# Nanobody variants against ribosomal protein bL9

The target is large ribosomal subunit protein bL9 from Planctomycetota.

Target sequence: MVRQVKRRPVYSPRTSGAVELMLAENVSTLGKQGDIVRVKPGYARNYLLPQGLATIATEENKKAVEEHRVKLGELEKQRKGAAKKLSENVSKYSVTIEANANDEGHLYGSILAADISKSLIKAGYKVEPEHIRLDGPLKELGMYTVKLQLHSEVSSDVKVWVVPISGSK

Starting nanobody, numbered sequentially along the chain: EVQLVESGGGLVQPGRSLTLSCAASGFTDDDYRDGWYRQAPGKQRELVAAIYEESPTYADSVKGRFTISRDNAKNSIYLQMNSLRPEDTALYYCARVTLDYRGRLLSYWGQGTQVTVSS

Backbone model:
């Protein structure tokens, strides 16, 4: 029995006179928009409330903020999970794009992220152009390993084959 | 002395099936993409199906009806064609795309096998 962790402040002393506010904007010394903060009444009355930087934190406001935070967390979890599934599926896929090129393999046009996105969507992968990381338009025939940033925490690679249109004489 | 040789073409009635085969020989590349192309009379050659590693791609006109596969042990590429239609009538080519040491495409083509779908 070395020590008892002090996990038992069943009662946390409250600062007498503190006011709970909900931030309406980011306040660098206090927190982010939507945070519940405890401040001295003068700071609330003379600065935060008159400037529109905060509102009174009622039990209804606190409940609404917590419900919003929970919904945002669930939505982000869904987005990340969808991105992980997409990443696993698309990493096994390769894209073929036919393009016109000269005898040296230089395209008469170019391949943009939108073209790769269109091909991926057609194959059933919901990859938008903004998810595709190209250094610039593809201008030659070849095979490219193209990075997909599907979510801030999820990235993947897809192979893109740019091949000649087979109808040239 | 690389070579691609197609076989399995023929005359079939609409709604029937054919399997095309392509034997690849003489290739030493580790990284390549195989495909089936077709050219109907008076039309340009078009991609039908391609496969890289185990990832197939299909033209819209054949999705759900055709299946490309590859048997690396036999150095063979296959096209299973089901529910054939008259518009599938064409000379079918096997093709392999590799990369040279500079990363440029090298294309190799077979001689073609005729598929005719007709009553």
């Amino acid at each position: 029995m070395v020590r008892q962790v002090k996990r038992r402040p069943v009662y946390s002393p409250r600062t007498s006179g503190a006011v709970e506010l909900m931030l309406a904007e980011n306040v660098s010394t206090l927190g982010k928009q939507g945070d519940i903060v405890r401040v001295k009444p003068g700071y609330a009355r003379n600065y935060l409330l008159p400037q529109g930087l905060a509102t009174i934190a009622t039990e209804e406001n606190k409940k609404a903020v917590e419900e919003h935070r929970v919904k945002l967390g669930e939505l982000e979890k869904q987005r990340k999970g969808a991105a992980k599934k997409l990443s696993e599926n698309v990493s096994k896929y390769s894209v073929t794009i036919e393009a016109n090129a000269n005898d040296e393999g230089h395209l008469y046009g170019s391949i943009l992220a939108a073209d790769i996105s269109k091909s991926l969507i057609k194959a059933g992968y919901k990859v938008e152009p903004e998810h595709i990381r190209l250094d610039g338009p593809l201008k030659e025939l070849g095979m490219y390993t193209v990075k997909l940033q599907l979510h801030s925490e999820v990235s993947s690679d897809v192979k893109v084959w740019v091949v000649p249109i087979s109808g040239s004489k | 002395e690389v070579q691609l040789v197609e076989s399995g073409g023929g005359l079939v009635q609409p709604g029937r099936s054919l399997t095309l085969s392509c034997a690849a020989s003489g290739f030493t590349d580790d990284d390549y993409r195989d495909g089936w192309y077709r050219q109907a009379p008076g039309k340009q050659r078009e991609l039908v199906a391609a496969i890289y590693e185990e990832s197939p791609t299909y033209a819209d006109s054949v999705k759900g009806r055709f299946t490309i596969s590859r048997d690396n042990a036999k150095n063979s590429i296959y096209l299973q064609m089901n529910s054939l239609r008259p518009e599938d009538t064409a000379l079918y080519y096997c093709a392999r795309v590799t990369l040279d040491y500079r990363g440029r495409l090298l294309s190799y083509w077979g001689q073609g096998t005729q598929v005719t779908v007709s009553s």

All structures and outcomes described here are computed predictions, plausible but untested by experiment.

## L to Y at position 105

Within the binder, changing L to Y at position 105 increases predicted affinity for the target. This CDR3 leucine lies against target L141, G142, W161 and V163. Tyrosine keeps L141 and V163 and trades the others for P164, which its longer, flat side chain may suit. Binder L99 picks up target G142, while binder R45 loses a backbone hydrogen bond to target S166. The mutant becomes the current lead.

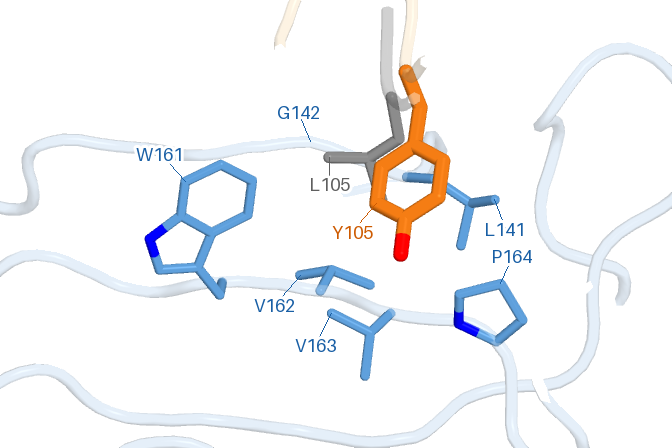
L to Y at position 105, with the old side chain gray, the new one orange, and target L141, G142, W161, V163 and P164 blue. The close-ups each come from a single predicted structure, whose polar contacts are dashed; the description keeps to bonds found in a majority of the models.

## S to N at position 107

For S to N at position 107, the predicted call is sharply reduced binding. This CDR3 serine has no steady target contact, yet with asparagine the binder cannot be placed reliably. The contacts do not explain the loss.

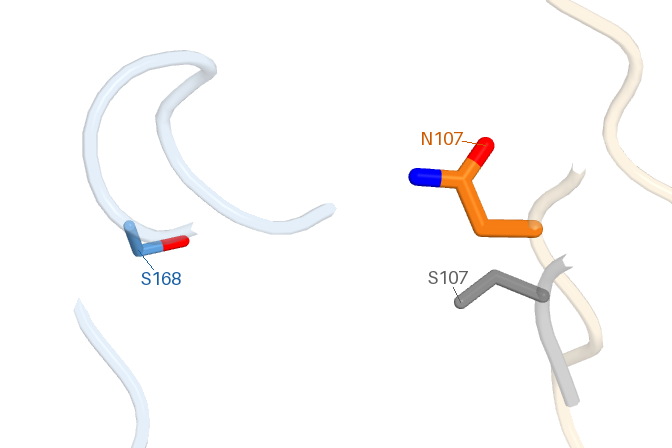
S to N at position 107, with target S168.

## S to Y at position 55, V to W at 97, S to H at 107

This mutant looks like a large step backward in predicted binding. In the current lead, CDR2 S55 touches target Y93 and hydrogen-bonds to the backbone of target S94, while CDR3 V97 meets target W161. The mutant has no dependable binding mode. The new rings may crowd the interface, but their effects cannot be separated.

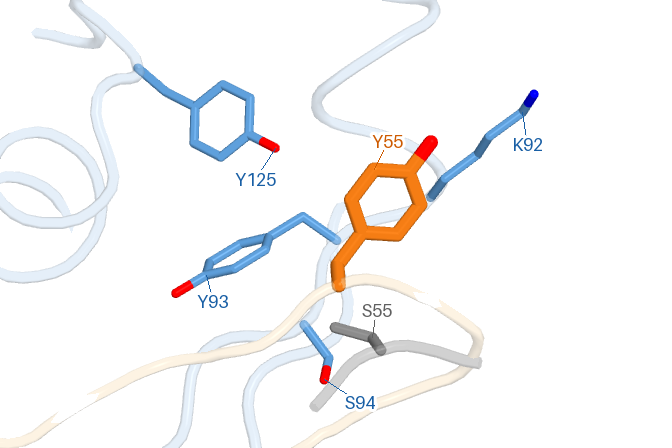
S to Y at position 55, with target K92, Y93, S94 and Y125.

## S to V at position 55, T to L at 57, S to T at 107

The computed call on these mutations is much worse, and the binder's placement becomes uncertain. Valine lacks the hydroxyl that binder S55 can offer the target backbone, and leucine replaces a small polar CDR2 residue resting on target T96. Lost polarity is a possible cause, although position 107 also changes.

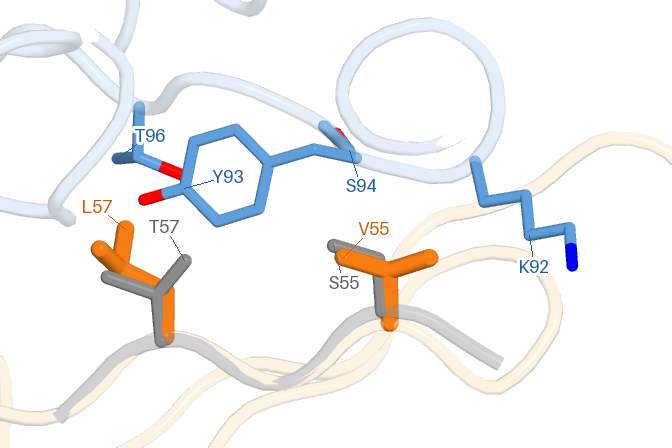
S to V at position 55 and T to L at 57, overlaid on the current lead's pose, with target K92, Y93, S94 and T96.

## Y to L at position 52

The predicted outcome of Y to L at position 52 is a large loss of binding. The CDR2 tyrosine sits against target S94 and W161, and with leucine no convincing complex forms. A broad aromatic ring probably covers this surface better than a shorter, branched chain.

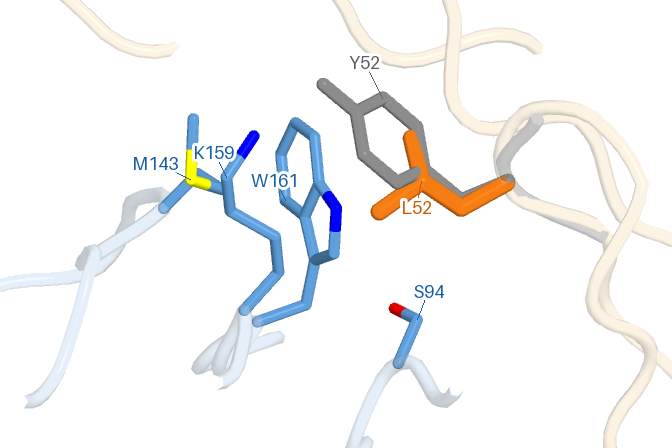
Y to L at position 52, overlaid on the current lead's pose, with target S94, M143, K159 and W161.

## V to F at position 97

Changing V to F at position 97 greatly decreases the binder's modelled affinity. Valine contacts target W161, while phenylalanine's contacts cannot be assigned with confidence. The larger ring may fit poorly among the side chains of the current lead.

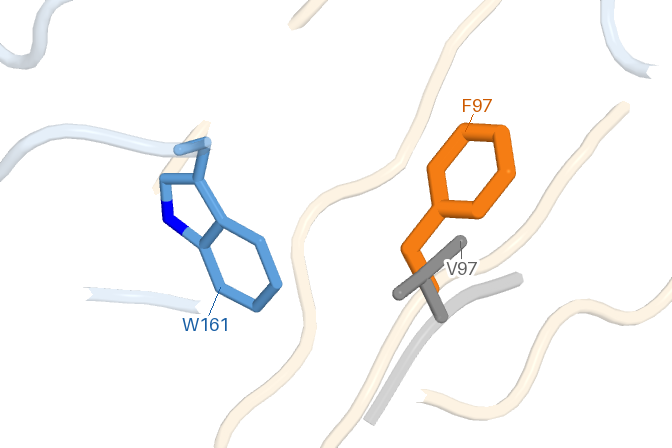
V to F at position 97, with target W161.

## R to W at position 33, E to Y at 53, S to E at 55

Here the predicted call is severely reduced binding. In the current lead, CDR1 R33 hydrogen-bonds to target T96 and leans on W161, CDR2 E53 grazes target K159, and binder S55 bonds to the target backbone. The mutations alter bulk and charge at all these sites, and without a trustworthy complex none can be singled out.

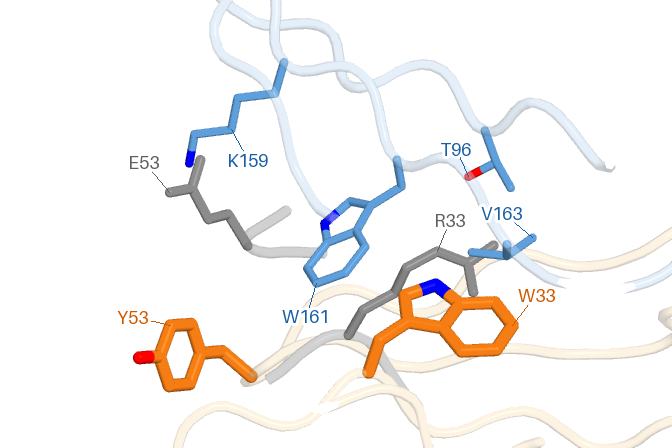
R to W at position 33 and E to Y at 53, with target T96, K159, W161 and V163.

## T to I at position 57

The mutant with T to I at position 57 looks like a major setback in the prediction. Threonine rests on target T96, whereas isoleucine leaves the binder's position unresolved. Isoleucine keeps the branching but swaps the hydroxyl for a larger hydrocarbon group, suggesting that this site dislikes nonpolar bulk.

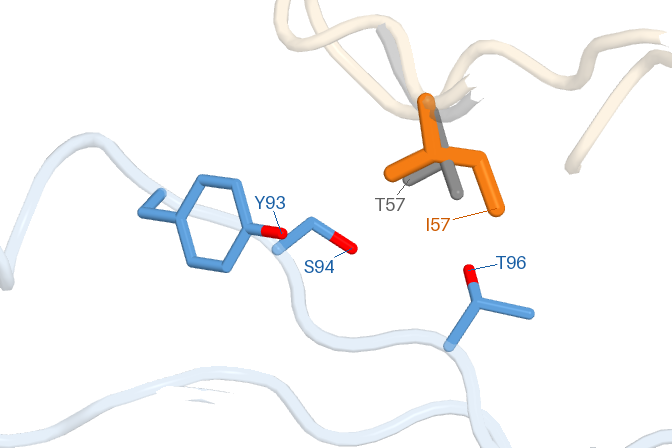
T to I at position 57, overlaid on the current lead's pose, with target Y93, S94 and T96.

## L to D at position 99

For L to D at position 99, the computed call is far worse. The CDR3 leucine covers target G142, and the aspartate mutant finds no clear fit. Burying a charge near hydrophobic target M143 and W161 is probably costly.

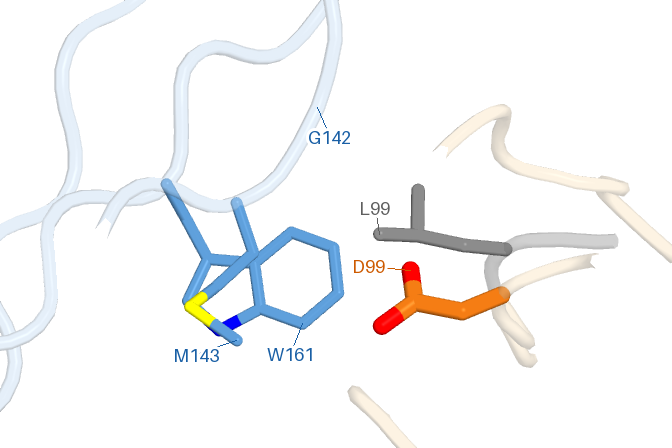
L to D at position 99, overlaid on the current lead's pose, with target G142, M143 and W161.

## Y to E at position 52, S to N at 55, Y to L at 105

The expected outcome of these mutations is a steep loss of binding, with no reliable arrangement on the target. They remove the ring on target S94 and W161, alter the serine that bonds to the target backbone, and undo the favorable tyrosine beside target P164. The earlier single mutants suggest that positions 52 and 105 could both contribute.

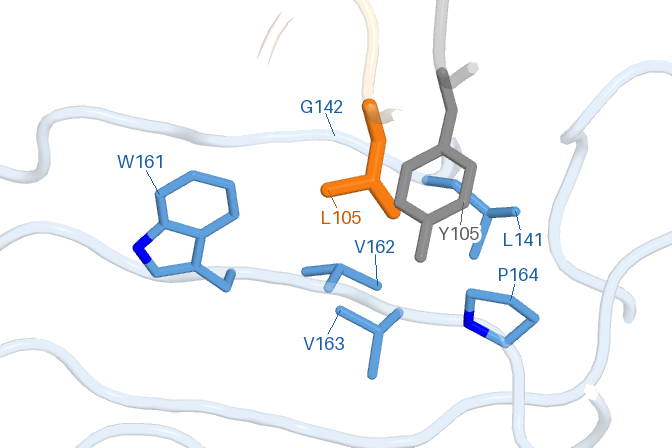
Y to L at position 105, with target L141, G142, W161, V163 and P164.

## R to L at position 33, T to N at 57, V to F at 97

Together, these changes increase the binder's predicted affinity. Binder L33 stays on target W161 but gives up arginine's hydrogen bond to T96. Binder N57 keeps threonine's contact with target T96 and adds hydrogen bonds to Y93, T96 and the S94 backbone. Binder F97 extends beyond target W161 to V163 and P164, which binder Y105 releases. In the framework, Y37 gains a hydrogen bond to the target P164 backbone, and the binder's own Y93 meets target K169.

F97 is strongly unfavorable alone, so its effect depends on context. Replacing R33 may make room for the ring, although no mutant isolates this. The combination becomes the current lead.

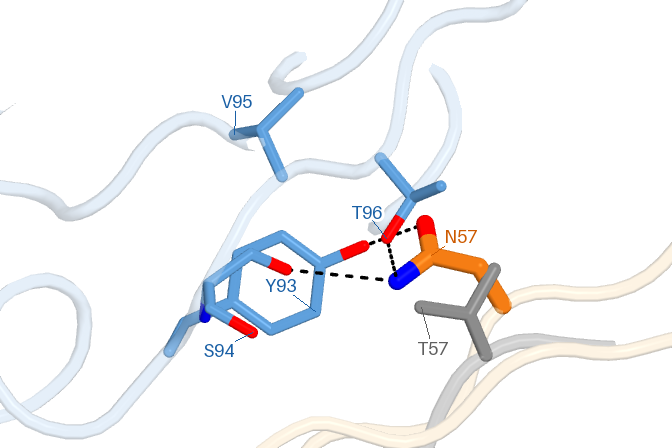
T to N at position 57, with target Y93, S94, V95 and T96.

## L to Y at position 33

For L to Y at position 33, the predicted call is enhanced binding. Leucine touches only target W161, whereas tyrosine lies across T96, W161 and V163 and hydrogen-bonds to T96. It appears to combine leucine's nonpolar contact with the polar link that arginine supplies. Binder E53 also gains a salt bridge to target K159, while binder N57 loses most of its hold on target Y93, S94 and T96. This mutant is carried forward as the current lead.

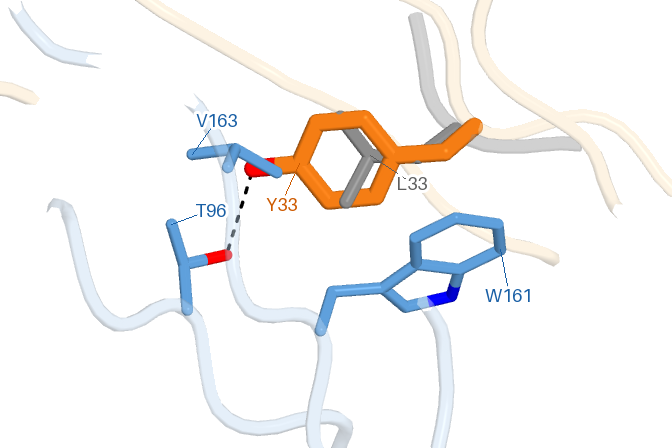
L to Y at position 33, with target T96, W161 and V163.

## Y to K at position 52, L to W at 99, Y to F at 105

As modelled, this mutant looks like a long step backward, and its docking is uncertain. In the current lead, Y52 contacts target S94, K159 and W161, while binder L99 and Y105 together cover target L141 to M143. Lysine may repel target K159 and tryptophan may crowd its site, but neither is tested apart from the loss of the hydroxyl at binder position 105.

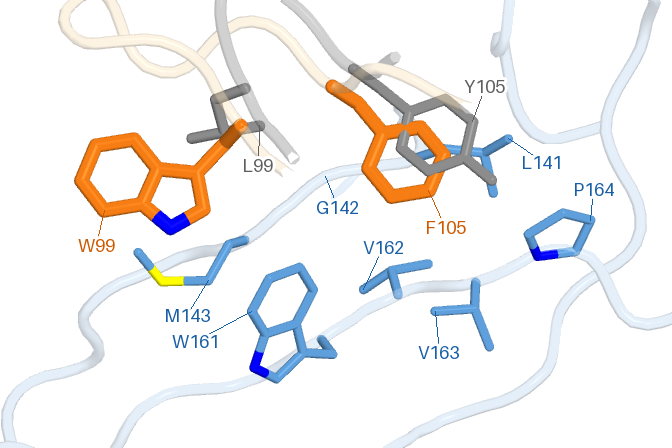
Y to F at position 105 and L to W at 99, with target L141 to M143 and W161 to P164.

## Y to Q at position 52, N to S at 57, T to V at 98

The predicted call on this combination is much worse, with no well-defined complex. In the current lead, N57 only brushes target Y93 and T96, and CDR3 T98 only brushes target W161. Losing the more engaged binder Y52 ring is therefore a reasonable suspect, though an unproven one.

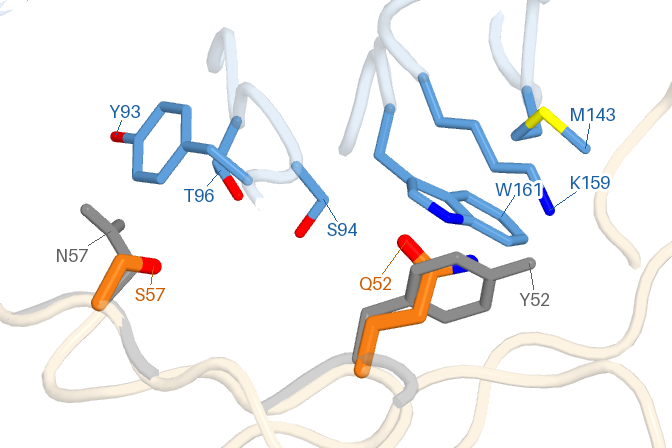
Y to Q at position 52 and N to S at 57, overlaid on the current lead's pose, with target Y93, S94, T96, K159 and W161.

## D to V at position 29, Y to P at 33, N to D at 57

The computed outcome of these mutations is a heavy loss of binding, leaving the interface unresolved. CDR1 D29 has no lasting target contact and binder N57 has little, but binder Y33 engages target T96, W161 and V163. Proline removes that aromatic surface and hydroxyl and may distort the backbone. The charge changes may also matter.

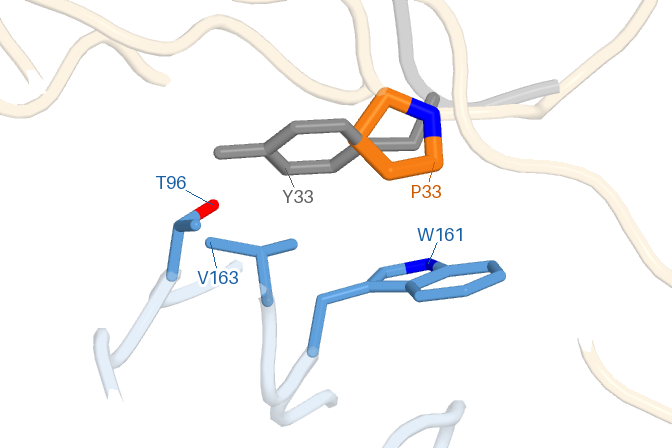
Y to P at position 33, with target T96, W161 and V163.

## N to G at position 57

Changing N to G at position 57 greatly decreases predicted affinity. Asparagine only skims target Y93 and T96, so its contacts hardly explain why the mutant lacks a credible placement. Glycine may loosen CDR2.

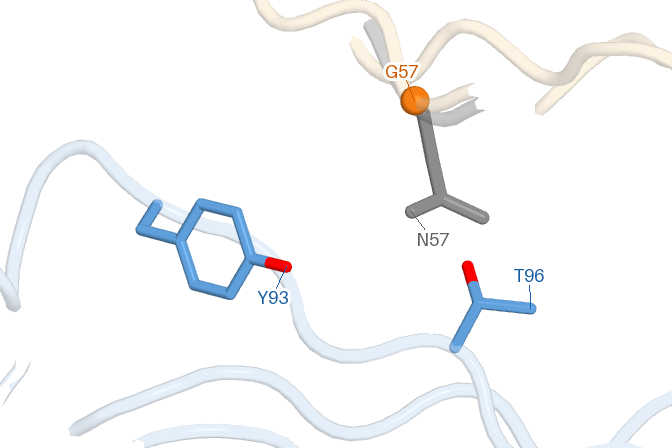
N to G at position 57, overlaid on the current lead's pose, with target Y93 and T96.

## The final design and the target's preferences

The best design carries R to Y at position 33, T to N at 57, V to F at 97 and L to Y at 105. It is predicted to bind far better than the start, with a confidently modelled interface.

Final sequence: EVQLVESGGGLVQPGRSLTLSCAASGFTDDDYYDGWYRQAPGKQRELVAAIYEESPNYADSVKGRFTISRDNAKNSIYLQMNSLRPEDTALYYCARFTLDYRGRYLSYWGQGTQVTVSS

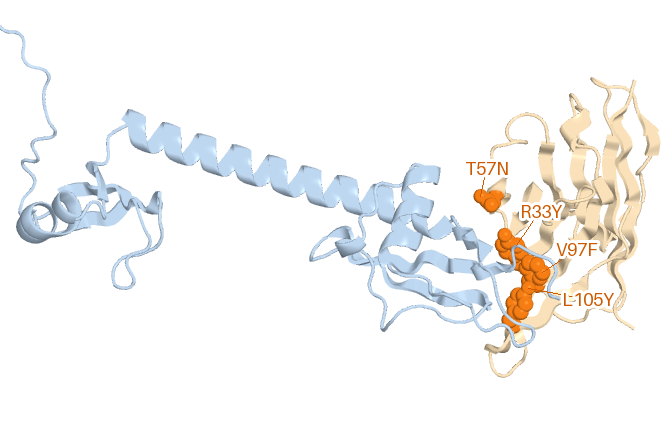
The final complex, with the target pale blue, the binder pale orange, and side chains that differ from the start as orange spheres.

The predictions favor aromatic binder residues around target W161: Y33, which also hydrogen-bonds to target T96, Y52, and F97, which reaches target V163 and P164. Binder L99 and Y105 supply hydrophobic cover for target L141 to M143.

Polar contacts surround this core. Binder S55 and Y37 bond to the target backbone at S94 and P164, and the acidic binder residues E53 and D60 pair with target K159 and K122, respectively. The favored designs have a modest, neutral polar residue, threonine or asparagine, at binder position 57.

Single mutations in the binder argue against leucine at 52, isoleucine or glycine at 57, aspartate at 99 and asparagine at 107. Every mutant replacing Y52, S55 or S107 fares much worse in the predictions, though S55 changes only in combinations. F97 is favored only alongside changes at 33 and 57, so these positions are best evaluated together.